User: The target is a tail fiber assembly protein from Enterobacteriaceae, possibly one domain of it: MFKDGAVIKRIYTADEQQQQAESQKAALLSEAESVIQPLERAVRLNMATDEERSRLEAWERYSVLVSRVDPGKS

The starting binder is an antibody Fv: VH: QVQLVQSGAEVKKPGASVKVSCKASGYIFYAYAINWMRQAPGQGLEWMGWILAIYDETKYADKFQGRVTFTLDTSISTAYMELSRLRSDDTAVYYCARQRLAHLNLDYWGQGTLVTVSS VL: DVVMTQSPLSLPVTLGQPASISCRSSQSLVWGPGNTFLHWYLQKPGQSPQLLIYKASNRFSGVPDRFSGSGSGTDFTLKISRVEAEDVGVYYCMQSYQEPYTFGQGTKLEIK

The two are predicted to dock like this:
């Protein structure tokens, strides 16, 4: 396969494509959560700037919308 | 295997418009912004703005406000940039790039589209 | 607008030697802990730019570990520990802290 210096591009099955999309969705939600948590804390403690409050709202909306994406229907 | 493939080179006259396409594959198109940049011959990179499907939102750099329009066709994972009232100093290579919102970086770029504006 | 200033603009380097590129912003690029919105790109001859380092110090997937980024606030550095022939091209820093996003002027790295 790779012995002759050629790269054989892998053709992904429908199941593998679904798992890749689900993994990507999970990663996006995890990244959103890591942004949300410190902003949420700042808002809860009444220490957030107006920009931080707006950023939190945007990220919460992003997280909700991403959570609703069906990864099998790119 | 994230890939952005742009439409081919264009030659335009001053006053015309150009529409460049950017077809994305290998990722959840809806969840990332597409940014547009240009690079004049021998020059650096210039940001033109972004478009984001998940919010149905666009942002244009002030320099291009009123002349540029970004659109999407999410059914075919394609972004478009249209620049109108072209002038000779709009001659440049135009790039699309994917933006990951958690980092605000430009992680994957299209191959570029040369637009030449000459009288 | 945030002005990004790179130095040097031309960087001839001997193969195998280290290289260092500076980027300075006209204002802080730090949004909060762990969020410094400064990125480094390499544009190899005839190619589109490719991401090297994001958020000041994070190496992008597939980027060799001889590339490293450092800095905070307004002063940033890209280092290449041992320059290879494939590292030739123009290096750009970019900020995405605020719109419009802006790039440095570029640093042309070439083998002397």

Where do they meet?

Model: On a mostly helical surface. The VH loops reach target Q24, K25, L28, E31 and the stretch from W59 to V69, while VL meets target E51 and R55. Numbering is sequential along each chain, and binder residues carry a VH or VL label. All structures and binding effects here are computed, not measured.

User: Is there any binding benefit from VL W31D?

Model: No predicted benefit, and no harm. In CDR-L1, tryptophan lies against target E51 and R55, whereas aspartate forms a salt bridge with R55. The charge pair may offset the lost packing. The parent sequence, meaning the best design so far, stays unchanged.

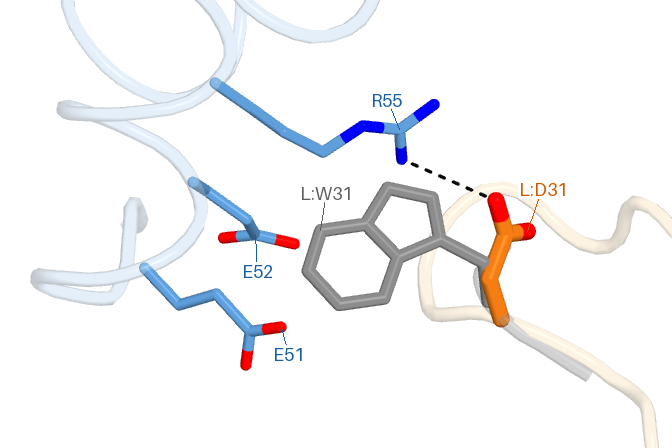
VL W31D beside target E51, E52 and R55, with the old side chain gray, the new one orange and target residues blue. The close-ups each come from a single predicted structure, whose polar contacts are dashed; some don't hold up in repeat predictions, and the text doesn't count them.

User: If VH A31V is made, does binding suffer?

Model: Yes, predicted binding suffers. This CDR-H1 alanine hydrogen-bonds through its backbone to target Y62. The valine variant cannot be placed reliably, so crowding by its branched side chain is only a possibility.

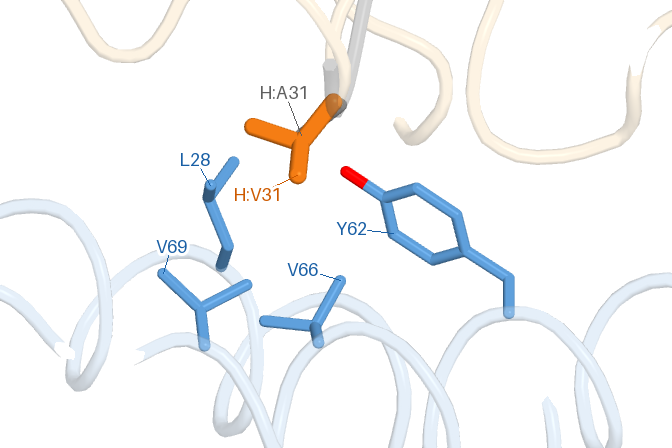
VH A31V with target L28, Y62, V66 and V69.

User: Does VL F37M sacrifice binding strength?

Model: No, predicted strength is preserved. The CDR-L1 phenylalanine only grazes target R55, and methionine finds no lasting contact. VL W31 also loses target E51, apparently at little cost. The mutation is not kept.

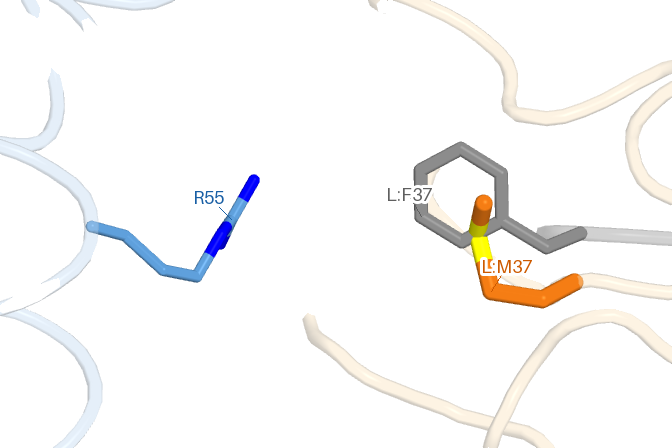
VL F37M with target R55.

User: Predict the outcome of VH R100I on complex formation.

Model: Complex formation is predicted to be disfavoured. The CDR-H3 arginine rests against target E31 and forms a salt bridge with it. Isoleucine cannot pair with that charge, a likely cause, though its own placement is uncertain.

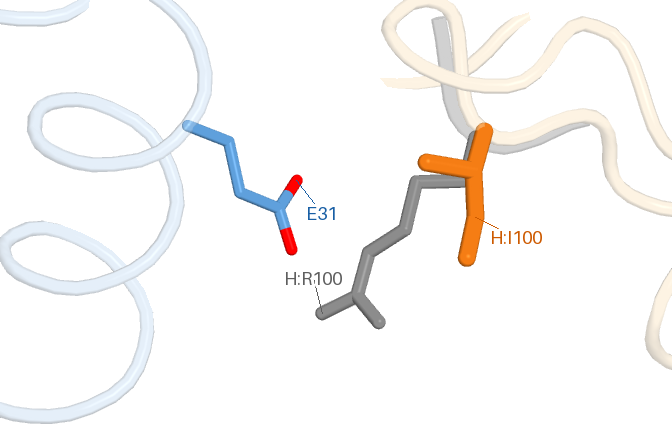
VH R100I with target E31.

User: Do VH I28Y and VH Y30M together make this a better binder?

Model: No, a worse one is predicted. In CDR-H1, the isoleucine touches target Q24 and K25 and makes a backbone hydrogen bond to Q24, while the original tyrosine meets target V69. The variant has no dependable structure, and neither mutation can be blamed alone.

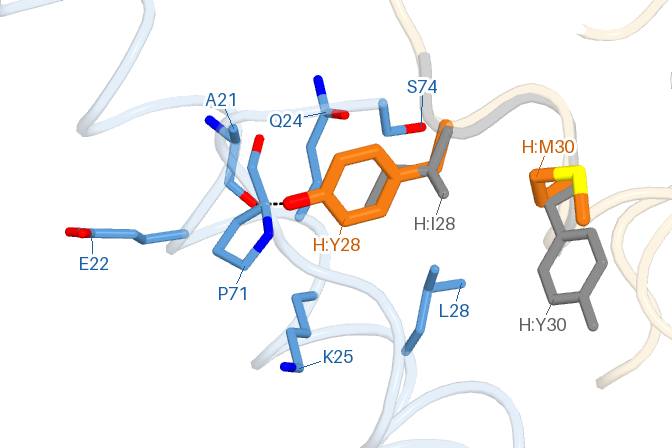
VH I28Y and VH Y30M with target residues including Q24, K25 and L28.

User: Any binding benefit from VH I54W?

Model: None, it is a predicted liability. This CDR-H2 isoleucine nestles against target Y62 and L65. Tryptophan may be too bulky there, but its position is unresolved.

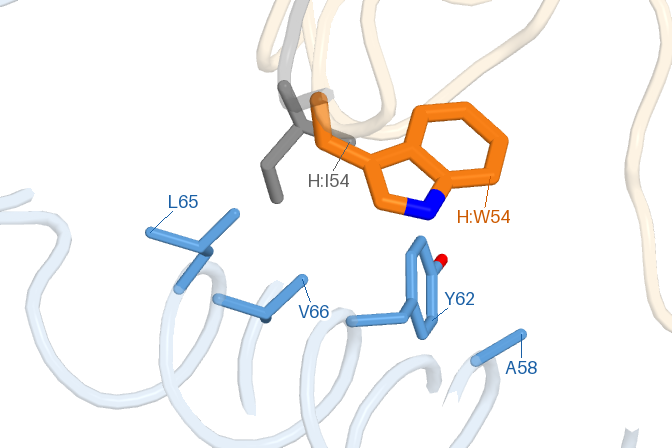
VH I54W with target A58, Y62, L65 and V66.

User: Would binding suffer with VL P33F?

Model: No, binding is expected to improve. The CDR-L1 proline has no consistent partner, whereas phenylalanine reaches target P38 and L39, and VL W31 now touches L39 too. Covering this hydrophobic patch plausibly explains the gain. The mutation enters the parent sequence.

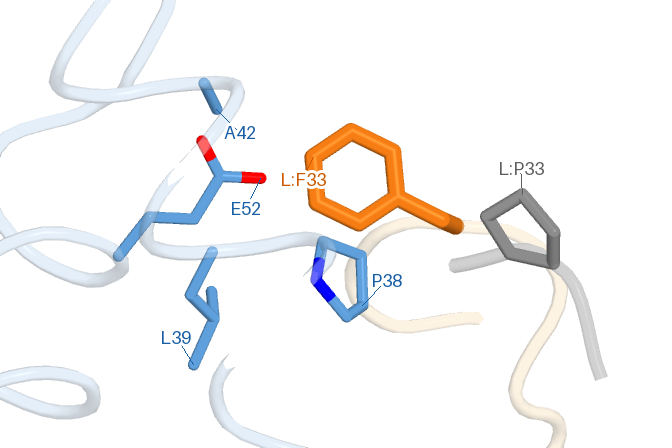
VL P33F with target P38, L39, A42 and E52.

User: Does combining VH Y55L with VL W31D sacrifice strength?

Model: No, computed strength improves, and both are carried forward. In CDR-H2, leucine keeps the tyrosine's packing against target R61 and Y62, but loses L65 and the hydrogen bonds to the backbone of A58 and Y62. VL D31 trades packing against target L39 and R55 for a salt bridge with R55. Meanwhile VL F33 gains target E52, and VH R100 loses its packing with target E31 but retains the salt bridge.

VL W31D alone is neutral in the starting design, but its neighbour VL F33 is new, so this step cannot apportion credit.

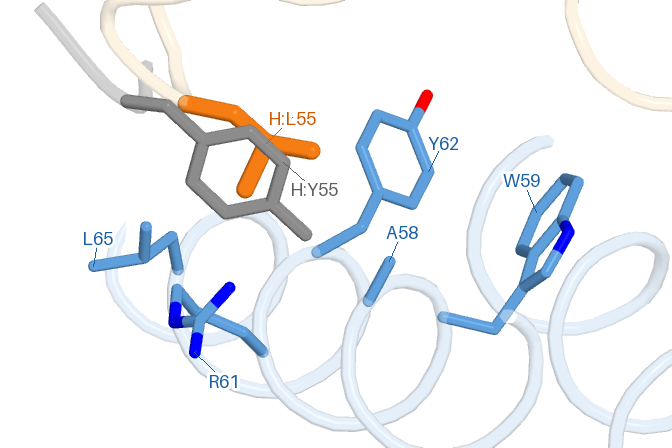
VH Y55L with target A58, W59, R61, Y62 and L65.

User: What is the prediction for complex formation with VH A31L?

Model: It is predicted to be disfavoured. Leucine keeps the backbone bond to target Y62 and adds contact with L28 and V69, but the binder shifts. VH I28 exchanges target K25 for A21, and VH Y32 touches and hydrogen-bonds to target Q24. The larger side chain seems to fit only by displacing the binder.

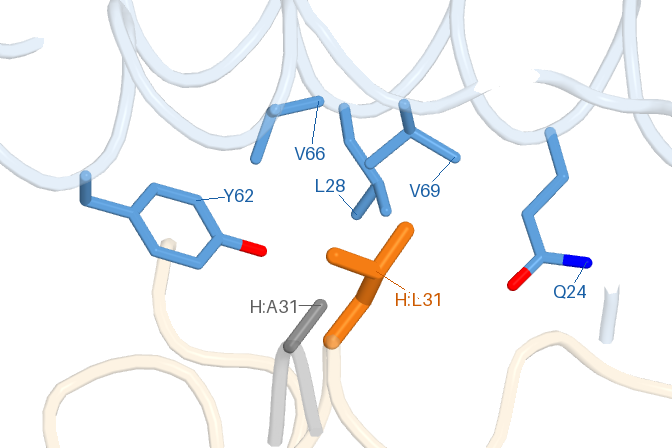
VH A31L with target Q24, L28, Y62, V66 and V69.

User: Does VH A102P make a better binder?

Model: No, a far worse one in the predictions. This CDR-H3 alanine sits against target E31, while the proline variant instead makes a backbone hydrogen bond to target W59. The binder moves: VH L101 gains target E31 and A32, VH Y30 gains target S74, and VH I28 loses target K25. Proline's rigid ring may distort the loop.

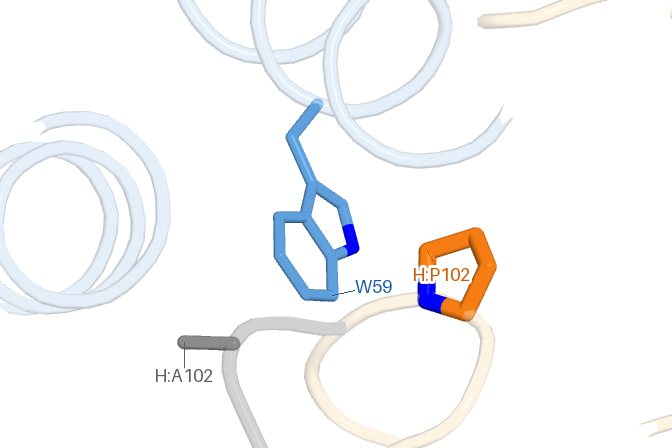
VH A102P with target W59, the old binder overlaid on the new pose.

User: Does VH Y30Q bring any binding benefit?

Model: Yes, a predicted benefit, and it joins the parent sequence. Both side chains touch target V69 from CDR-H1, so the contacts do not explain the gain.

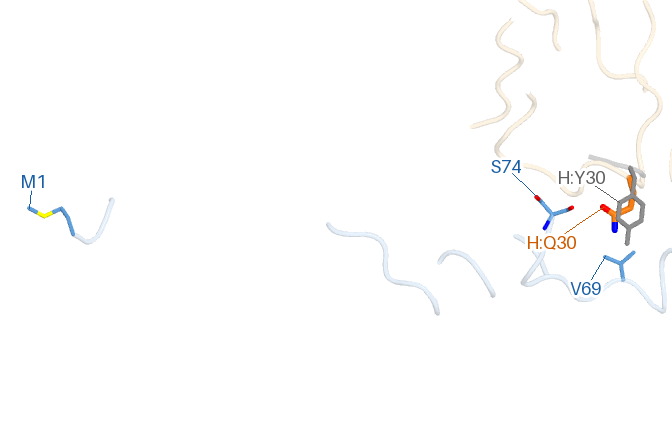
VH Y30Q with target M1, V69 and S74.

User: If VH I28Q and VH L55D are made, does binding suffer?

Model: Yes, predicted binding suffers greatly. Glutamine loses the isoleucine's hold on target Q24 and K25, merely brushing Q24, L28 and the target's C-terminal end. Aspartate replaces leucine's packing against target R61 and Y62 with a salt bridge to R61. VH A31 gains target L28, but VH I54 loses target Y62. Lost hydrophobic packing at either site could be responsible.

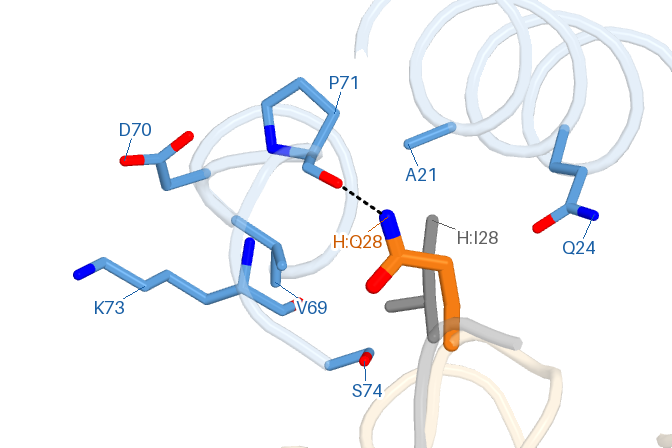
VH I28Q with target residues including A21, Q24, V69 and S74.

User: Does VH A31Y sacrifice binding strength?

Model: Yes, a great deal of predicted strength. Tyrosine preserves the backbone bond to target Y62 and reaches K25, L28, V66 and V69, while VH I28 loses target K25. Together with valine and leucine, this suggests that smallness matters more here than added contacts.

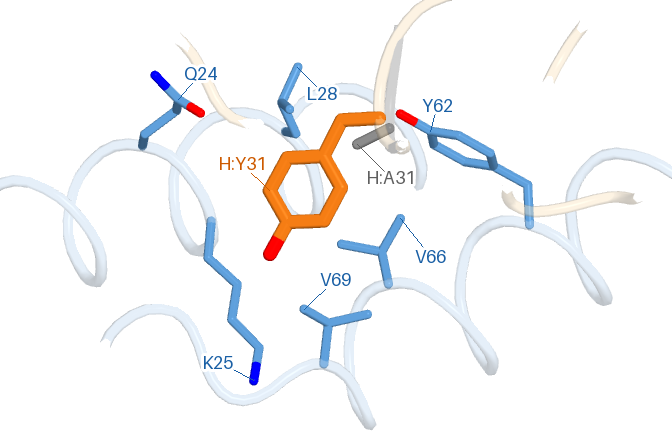
VH A31Y with target Q24, K25, L28, Y62, V66 and V69.

User: Predict how VH L55D with VH R100H affects complex formation.

Model: It is predicted to be strongly disfavoured. Aspartate touches target R61 and forms a salt bridge with it, but both it and VH I54 lose target Y62. Histidine contacts target E31, with a hydrogen bond replacing arginine's salt bridge. VH I28 and VH A31 gain target L28. Both steps containing VH L55D strip packing from target Y62, which is suggestive, although neither isolates that mutation.

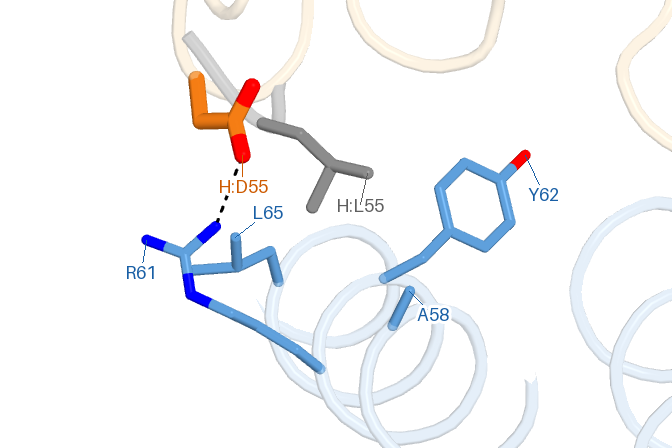
VH L55D with target A58, R61, Y62 and L65.

User: Is the binder better with VH I54Q and VH L101M?

Model: No, it is predicted to be worse. Glutamine retains the parent sequence's contacts with target Y62, L65 and V66, adding a hydrogen bond to the L65 backbone. In CDR-H3, methionine meets target W59 and Y62 just as leucine does. Burying a polar amide may be costly, but the contacts single out neither mutation.

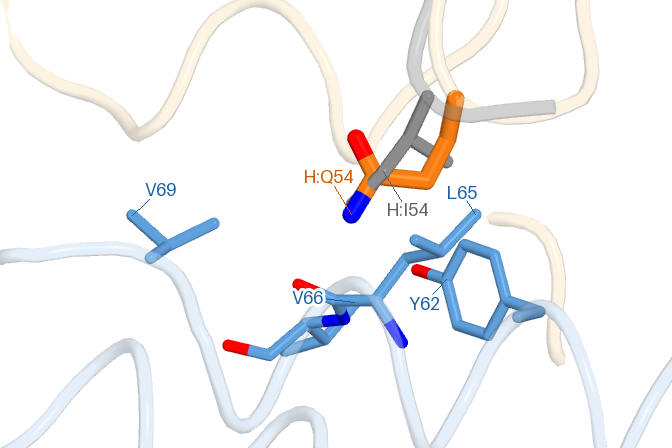
VH I54Q with target Y62, L65, V66 and V69.

User: Which variant ranks highest overall?

Model: The one carrying VH Y30Q, VH Y55L, VL W31D and VL P33F: VH: QVQLVQSGAEVKKPGASVKVSCKASGYIFQAYAINWMRQAPGQGLEWMGWILAILDETKYADKFQGRVTFTLDTSISTAYMELSRLRSDDTAVYYCARQRLAHLNLDYWGQGTLVTVSS VL: DVVMTQSPLSLPVTLGQPASISCRSSQSLVDGFGNTFLHWYLQKPGQSPQLLIYKASNRFSGVPDRFSGSGSGTDFTLKISRVEAEDVGVYYCMQSYQEPYTFGQGTKLEIK

It is predicted to bind far better than the start, with a confidently modelled interface.

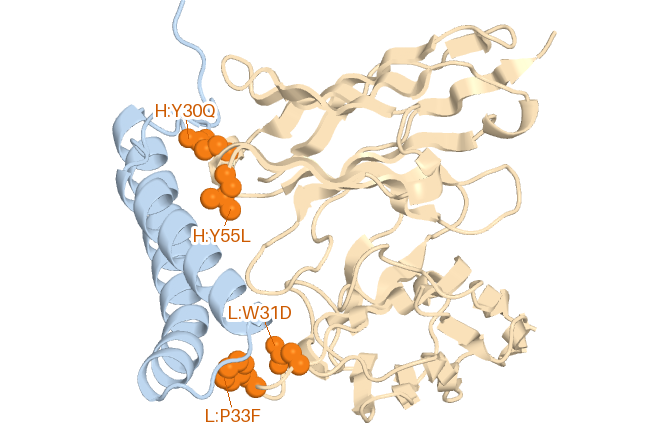
The whole final complex, with the target pale blue, the binder pale orange and side chains that differ from the start as orange spheres.

User: What does this target want from a binder?

Model: The predictions favour hydrophobic coverage of its helices. VH I54, VH L55 and VH L101 surround target Y62, while aromatic VL F33 covers target P38 and L39. VH I28 and VH Y32 cover target Q24, K25 and L28, and glutamine is preferred to tyrosine at VH 30, beside target V69.

They also favour arginine at VH 100 opposite target E31, and accept aspartate at VL 31 opposite target R55. Alanine is the best residue tried at both VH 31 and VH 102.

They argue against enlarging VH 31, or placing proline at VH 102 or tryptophan at VH 54. Polar replacements at VH 28, VH 54 and VH 55 also look unfavourable, though that evidence comes only from paired mutations.